The target was a CGNR zinc finger domain-containing protein from an unclassified Rhodococcus.

Target sequence: MVKEYARNPAPGLLDDVRTFLNTRTISHDTRGPVDDLTDIASSSQQWHAEFSDVVSCPTGDELPGVRALRDGIRRELGGHHPPGLQDWLDMYPVEAYFDADTATIRHRARGNTCAGNVLAIVVDAVSDGQWRRLRACPGCERVFYDRSPNLSRVWCGMYANGPAGRACGTIAKVAAHRARQRPIR

Starting minibinder: GILSLLEEALAKSEDKEVTLLLSILKKMVEENGELNEEEMADAFEKNFEDPKDVAARFHVHYIDLGLPEGEDFAELMEKLQKAIDIYAARKASQ

Structure prediction before any mutation:
């Protein structure tokens, strides 16, 4: 999982959801799917390098359901809510609580499961109108957070490269930048 | 340059709106030597109901064709994004 790719992170805990959705992308080199979820989840240390403590590392038994959630909620990104949100909440219930530090109503998982913790963040983002700002890049399916005033971003972070691949629209700029910095011998 | 990029993408385009977009951009480069983001936004207002969607479809088409993703492509994508931002700001103010 690539920290550099999160140069324009989503606000607060929603960036965990953006990272979670980005465990699946399309390789620019092969044009085939890349799915890192199993690898990252195989080590609690790797998981906590990518995710806050709010999103617990899934157990092996949780992993198929967590993958189904990831793939389910990333469908139709850019809308006001993920498809089938109530069905997900029936499966992984959340509860409301009052956050005295911010004087807001938030949500948390009723159980301590990876999927429930993700869904609580999603529910808060839907409630706050922030879910709509998560968009999938048309070229590589990388999920980005659109900070523009008018929801006008079309492509993923043009200024970031991941260690597994290249960000759309920035590959040529990075290569040209490196060529200009090479010493002439 | 950008002109040969536009010509190559245009020659293989089967999407009517992407074809129109590329034709407009090609004409701007031929007549003015460059792409101007304000003029591009003007063209978006005149010709497209959803310029953001058309730009996204062009991007997918370009990558699927395997065309070069060099400095000229990066410049084109940056200018398209700027023009779409201008278009969106104009729509929000209406």
């Amino acid at each position: 999982m690539v920290k550099e790719y999160a140069r324009n992170p989503a606000p607060g805990l929603l960036d965990d959801v953006r990272t979670f959705l980005n465990t699946r992308t399309i390789s620019h080199d092969t044009r085939g799917p890349v799915d890192d979820l199993t690898d990252i989840a195989s080590s609690s240390q790797q998981w906590h390098a990518e995710f806050s403590d709010v999103v617990s590392c899934p157990t092996g038994d949780e992993l198929p359901g967590v993958r189904a959630l990831r793939d389910g909620i990333r469908r139709e990104l850019g809308g006001h809510h993920p498809p089938g949100l109530q069905d997900w909440l029936d499966m992984y219930p959340v509860e409301a609580y009052f956050d005295a530090d911010t004087a807001t109503i938030r949500h948390r998982a009723r159980g301590n499961t990876c999927a429930g913790n993700v869904l609580a963040i999603v529910v808060d983002a839907v409630s706050d109108g922030q879910w709509r700002r998560l968009r999938a890049c048309p070229g590589c399916e990388r999920v980005f957070y659109d900070r523009s005033p008018n929801l006008s971003r079309v492509w993923c972070g043009m200024y970031a490269n991941g260690p597994a691949g290249r960000a759309c629209g920035t590959i040529a700029k990075v290569a040209a930048h490196r060529a200009r910095q090479r010493p002439i011998r | 340059g950008i002109l040969s990029l536009l010509e190559e993408a245009l020659a293989k385009s089967e999407d009517k709106e992407v074809t129109l977009l590329l034709s407009i951009l090609k004409k701007m480069v031929e007549e003015n030597g460059e792409l101007n983001e304000e003029e591009m936004a003007d063209a978006f207002e005149k010709n497209f109901e959803d310029p953001k969607d058309v730009a996204a479809r062009f991007h997918v088409h370009y990558i699927d064709l395997g065309l070069p993703e060099g400095e000229d492509f990066a410049e084109l994508m940056e200018k398209l994004q700027k023009a779409i931002d201008i278009y969106a700001a104009r729509k929000a103010s209406q």

All structures were predicted, and every effect on binding was judged by scoring those models rather than by measurement.

In the first round, the binder substitutions His59Phe and Val60Arg were predicted to improve binding, and the variant became the current lead. His59, on helix 4, had hydrogen-bonded to target Trp155 and touched Cys168. Phenylalanine gave up that bond and lay against the target's Pro138, Gly139 and Trp155. Arg60 kept valine's contact with target Pro138 and added a hydrogen bond to its backbone. Either the nonpolar packing or the new bond could explain the gain.

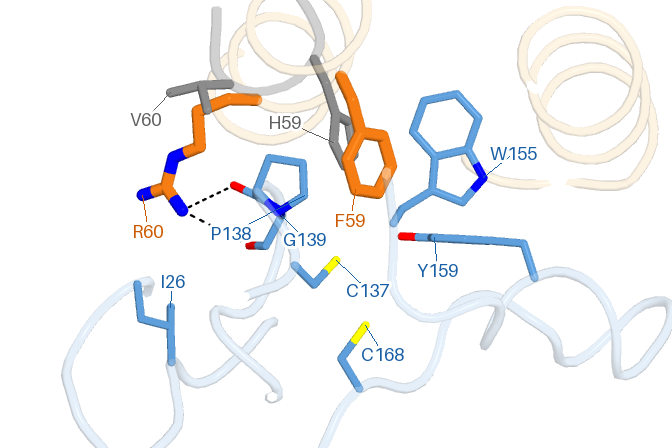
His59Phe and Val60Arg near target Pro138, Gly139 and Trp155, with old side chains gray, new ones orange and target residues blue. Dashes in these pictures mark polar contacts in a single prediction; a bond that most other predictions lack is treated as absent in the text.

Round two combined Phe59Tyr, Glu69Tyr and Gln81Lys, which the calculation strongly disfavored. No reliable complex emerged. In the current lead, loop residue Glu69 only grazed target His28, whereas Gln81, on helix 5, hydrogen-bonded to the backbone of target Ser152 and Val154. Lysine cannot both donate and accept hydrogen bonds as an amide does, which may have contributed.

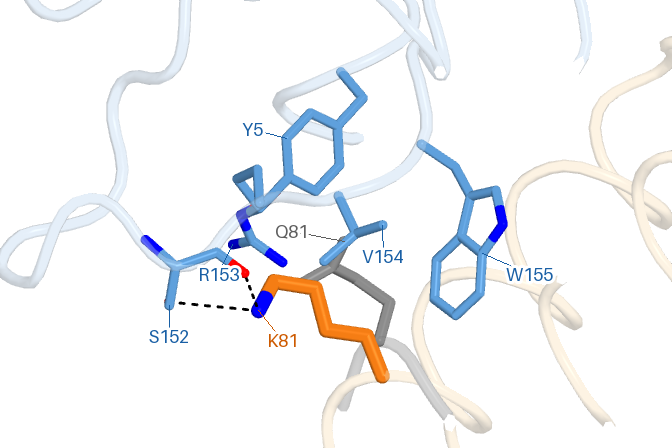
Gln81Lys beside target Ser152, Arg153, Val154 and Trp155.

Ala56Leu with Asp85Leu was predicted to bind far more weakly, and the binder could not be placed with confidence. Ala56 had rested on target Pro138, where leucine may have been too bulky. Asp85 had made a hydrogen bond to target Ser152 and a salt bridge to Arg153, neither of which a hydrocarbon side chain can supply.

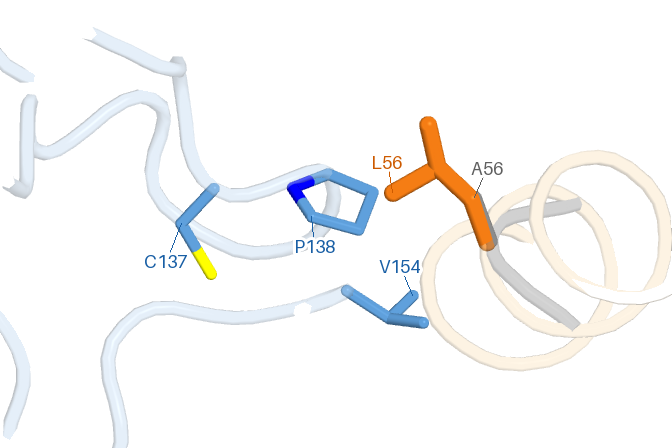
Ala56Leu laid onto the earlier pose, near target Pro138 and Val154.

Ala56Ile, Ile63Asp and Gln81Asp together were far inferior by the score, again leaving the pose uncertain. Ile63 had only brushed target Arg31 and Gly139. Isoleucine at 56 might have crowded target Pro138, and aspartate at 81 might have fallen short of the backbone that glutamine reached.

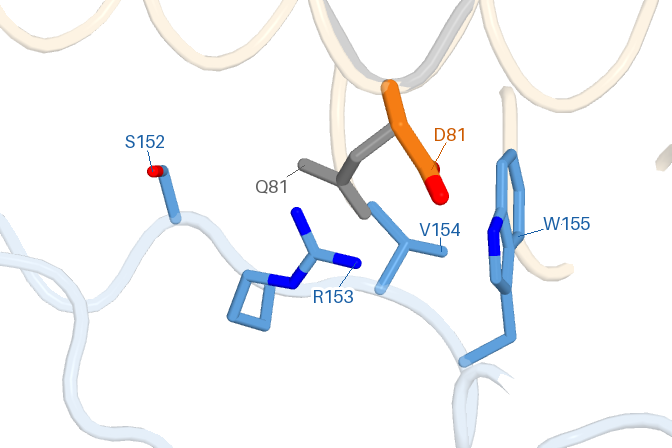
Gln81Asp laid onto the earlier pose, beside target Ser152 through Trp155.

In round five, Lys52Leu and Met77Tyr were predicted to impair binding severely. Leu52 still touched target Ser152 and Val154 but lost lysine's hydrogen bond to the Leu151 backbone. Tyr77 kept methionine's contact with target Trp155 and added hydrogen bonds to it and to the backbone of Gly157 and Met158. The binder also shifted, so the extra bonds may have come at the expense of overall fit.

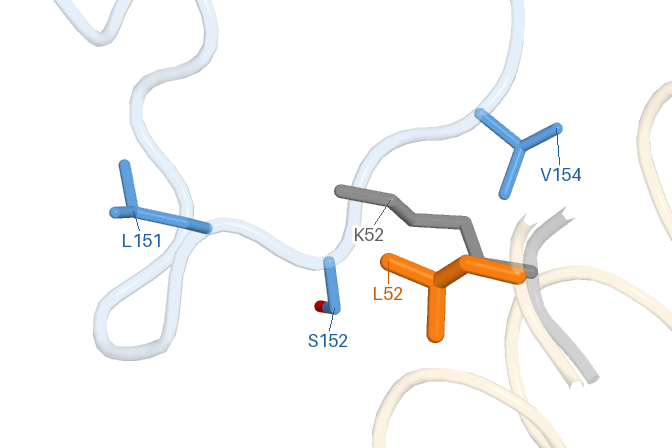
Lys52Leu near target Leu151, Ser152 and Val154, with the old binder laid onto the new pose.

The conservative pair Ile63Val and Asp64Glu left predicted binding essentially unchanged and was not retained. Valine skimmed target Arg31 and Gly139 as isoleucine had, and Glu64 lost aspartate's faint contact with Arg31. Such marginal contacts apparently contributed little.

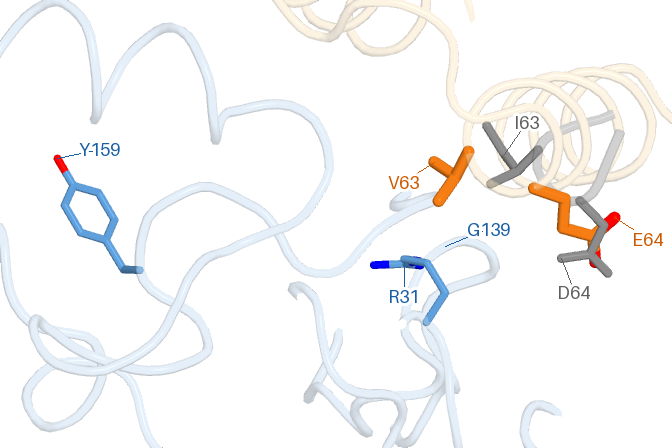
Ile63Val and Asp64Glu near target Arg31 and Gly139.

Next came Lys52Asp, Arg60Thr and Leu80Trp, which were heavily disfavored by the calculation and gave no dependable pose. The binder's Lys52 and Arg60 had bonded to the target backbone at Leu151 and Pro138, respectively, and Leu80 had leaned on target Trp155. Shortening the first two side chains while enlarging the third could have spoiled the fit in several ways.

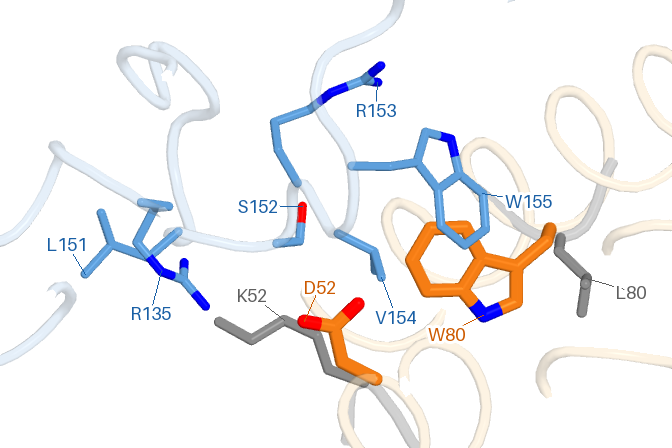
Lys52Asp and Leu80Trp laid onto the earlier pose, with target Arg135, Leu151 and Trp155.

With Met77Ser and Ala89Leu, the design was predicted to bind more weakly. Both helix 5 positions kept their partners: residue 77 met target Trp155, and residue 89 just reached target Asn150. The contacts offered no clear explanation, although serine presents much less nonpolar surface to an indole ring than methionine does.

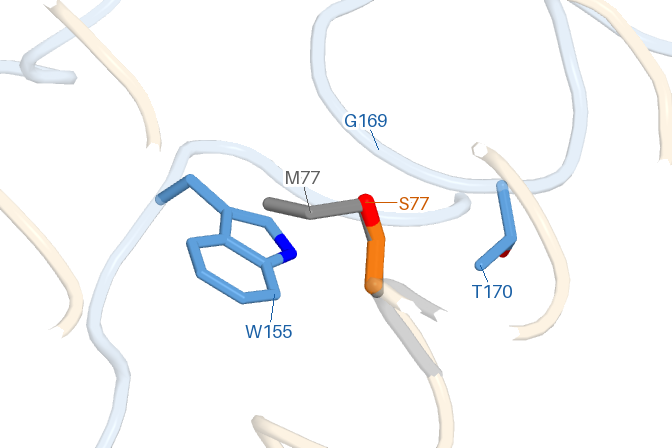
Met77Ser beside target Trp155, with the old binder laid onto the new pose.

Gln81Glu and Ala89Gln, in round nine, were inferior by the score. Glu81 kept glutamine's bond to the backbone of target Val154, lost the one to Ser152, and gained a salt bridge to Arg153 and a hydrogen bond to Trp155. The binder's Gln89 and Asp85 both bonded to target Asn150, while the pose moved and Leu80 left target Trp155. Polar groups must shed water to pair up, and these new pairings perhaps did not repay that cost.

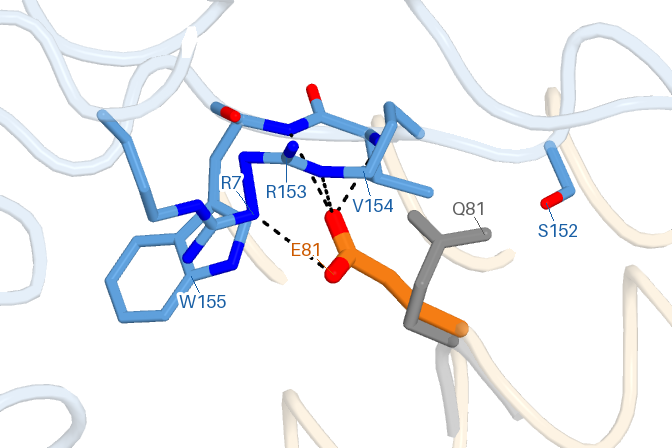
Gln81Glu with target Ser152 through Trp155, the old binder laid onto the new pose.

Pairing Ala56Arg with Arg60Phe was predicted to impair binding greatly, and no trustworthy arrangement was found. Both original residues had contacted target Pro138. Phenylalanine could not reproduce Arg60's hydrogen bond, and arginine at 56 may have overfilled the space that alanine occupied.

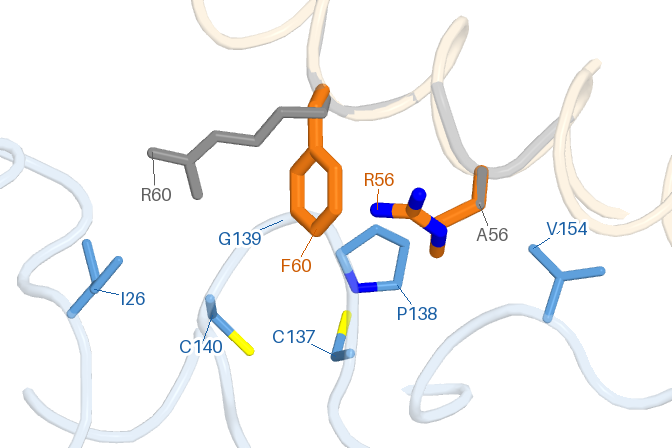
Ala56Arg and Arg60Phe laid onto the earlier pose, around target Cys137 through Cys140.

Met77Val with Asp85Glu proved far inferior by the score. Val77 still touched target Trp155, and Glu85 preserved the salt bridge to target Arg153 but lost the hydrogen bond to Ser152. The visible change was small for so large a drop, suggesting that side-chain length or shape mattered at one or both positions.

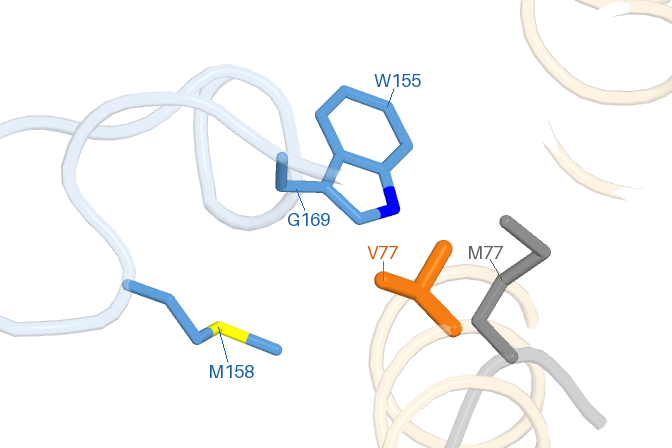
Met77Val near target Trp155, Met158 and Gly169.

Round twelve joined Arg60Phe to Met77Ala and was strongly disfavored by the calculation. With no credible pose, the new contacts were unknown. Alanine would probably have covered less of target Trp155 than methionine, while a rigid ring may have sat poorly beside target Pro138.

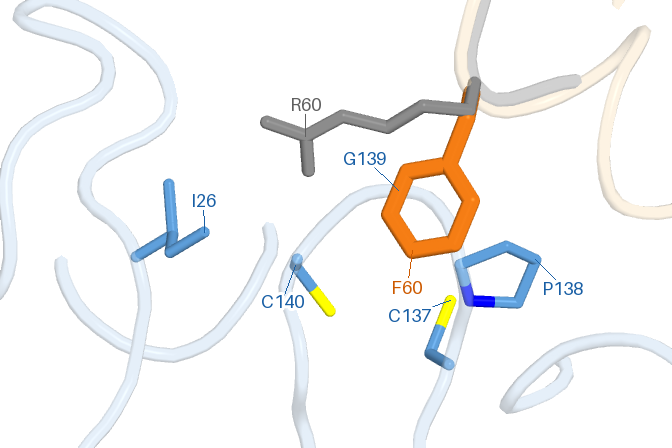
Arg60Phe laid onto the earlier pose, near target Ile26, Pro138 and Gly139.

Lys52Arg and Phe59Met gave a design predicted to bind more tightly, which became the current lead. Arg52 hydrogen-bonded to the target backbone at Arg153, where lysine had used Leu151, and lay against target Arg135 despite their like charges. Flat guanidinium groups can stack, which may have made this tolerable. The flexible Met59 kept target Pro138 and Trp155 as partners and exchanged Gly139 for Cys168. The binder shifted and its Leu80 lost touch with target Trp155, so the gain could reflect either substitution or the altered pose.

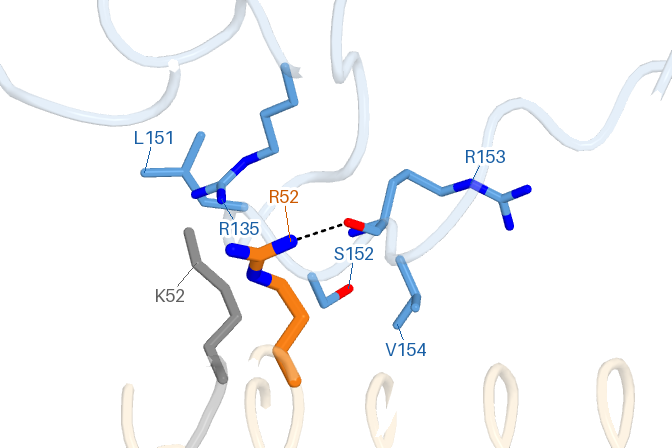
Lys52Arg among target Arg135, Leu151, Arg153 and Val154.

Arg60Lys, Ile63Trp and Leu67Phe were favored by the calculation, and all three entered the current lead. Lys60 rested on target Pro138 as arginine had. Whereas Ile63 had reached only target Arg31 and Gly139, Trp63 also spread over Ile26, His28, Cys140 and Cys168, and its backbone hydrogen-bonded to Arg31. In the binder's loop, Phe67 met target Cys168, where leucine had made no lasting contact. On helix 5, Ala74 and Glu78 gained contacts with target Ala172 and Lys173, respectively. The aromatic rings plausibly helped by covering surface that had been left open.

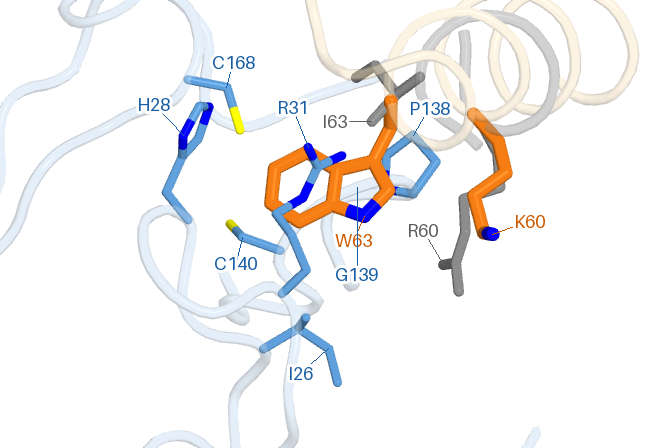
Ile63Trp and Arg60Lys with target Ile26, His28, Arg31, Pro138 and Cys168.

Trp63Ser with Ala92Lys was predicted to impair binding. Ser63 kept the backbone bond to target Arg31 and added a bond to the Gly139 backbone, but the indole's broad packing vanished. Lys92 made fuller contact with target Asn150 than alanine had, while the binder moved and lost its contacts with target Ala172 and Lys173. This supported, without isolating, a role for the large ring at 63.

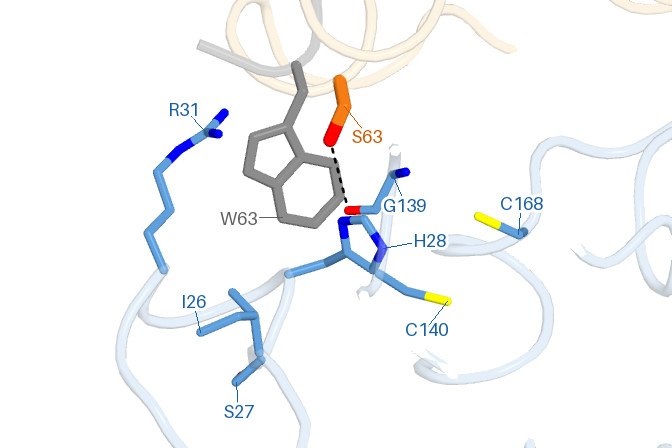
Trp63Ser among target Ile26, His28, Arg31 and Gly139.

Ala74Phe and Glu78Leu scored about level with the current lead and were not carried forward. Phe74 extended alanine's contact with target Ala172 to Lys173 and Ala176, and the binder's Leu80 and Gln81 settled against target Trp155. Leu78, however, gave up glutamate's salt bridge to target Lys173. The gains and the loss may have cancelled.

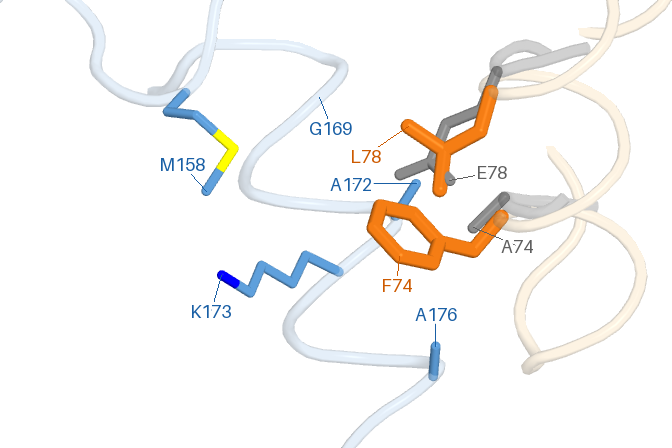
Ala74Phe and Glu78Leu near target Ala172, Lys173 and Ala176.

The variant carrying Ala55Tyr and Lys60Leu was predicted to bind much more weakly, and its placement was unresolved. Ala55 had sat against target Val154, where tyrosine may not have fitted. Trading the flexible lysine for branched leucine beside target Pro138 could also have contributed.

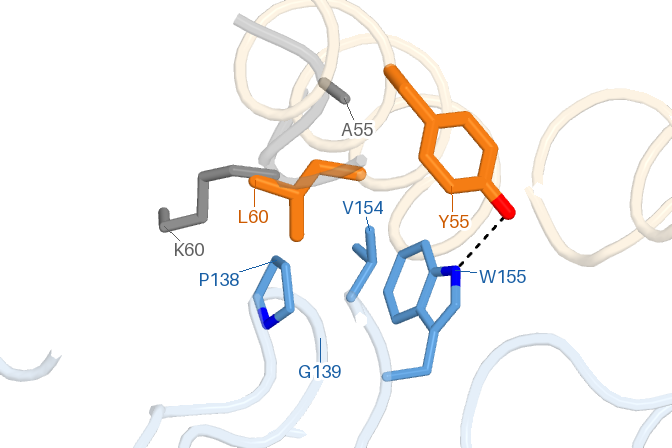
Ala55Tyr and Lys60Leu with target Pro138, Gly139, Val154 and Trp155.

Arg52Ser, Ala74Gln and Gln81Phe were far inferior by the score and yielded no convincing complex. Ala74 had touched target Ala172, while Arg52 and Gln81 had together hydrogen-bonded to the target backbone from Ser152 to Val154. A short serine and a nonpolar phenylalanine were unlikely to preserve those bonds.

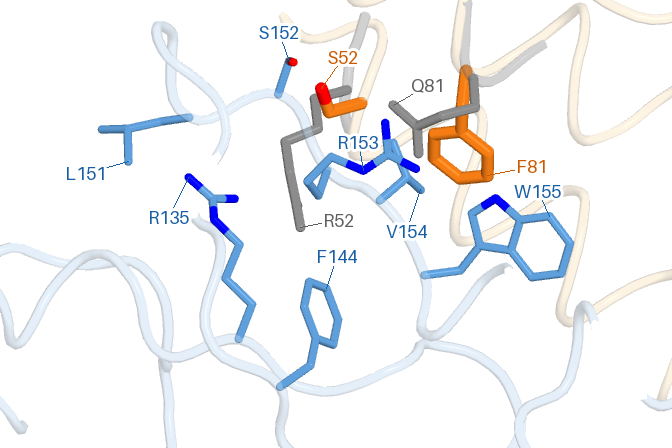
Arg52Ser and Gln81Phe laid onto the earlier pose, near target Arg135 and Ser152 through Trp155.

The best design was therefore that of round fourteen, predicted to bind far more tightly than the start and modelled with a confident interface. Its net substitutions were Lys52Arg, His59Met, Val60Lys, Ile63Trp and Leu67Phe.

Final sequence: GILSLLEEALAKSEDKEVTLLLSILKKMVEENGELNEEEMADAFEKNFEDPRDVAARFMKHYWDLGFPEGEDFAELMEKLQKAIDIYAARKASQ

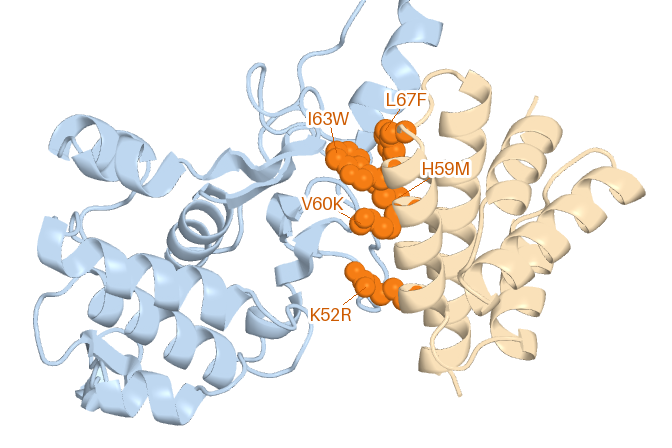
The whole final complex, with the target pale blue, the binder pale orange and side chains that differ from the start as orange spheres.

Overall, the predictions favored a binder that combined broad nonpolar packing with well-placed polar groups. The packing came from flexible Met59 against target Pro138, Trp155 and Cys168, a large aromatic at 63 spanning target Ile26, His28, Arg31 and Cys140, Phe67 on target Cys168, and Met77 on target Trp155. The polar contacts centered on the target's Ser152 to Val154 loop, which was met by arginine at 52, an amide at 81 and a short carboxylate at 85. A long basic residue at 60 accompanied every improvement, whereas the changes tried at 64 and jointly at 74 and 78 were tolerated.

The calculation disfavored designs that put bulk at Ala55 or Ala56, shrank Trp63, or replaced Met77, Gln81 or Asp85, even when new hydrogen bonds appeared. Because every round changed several residues at once, these preferences for individual positions remained inferences.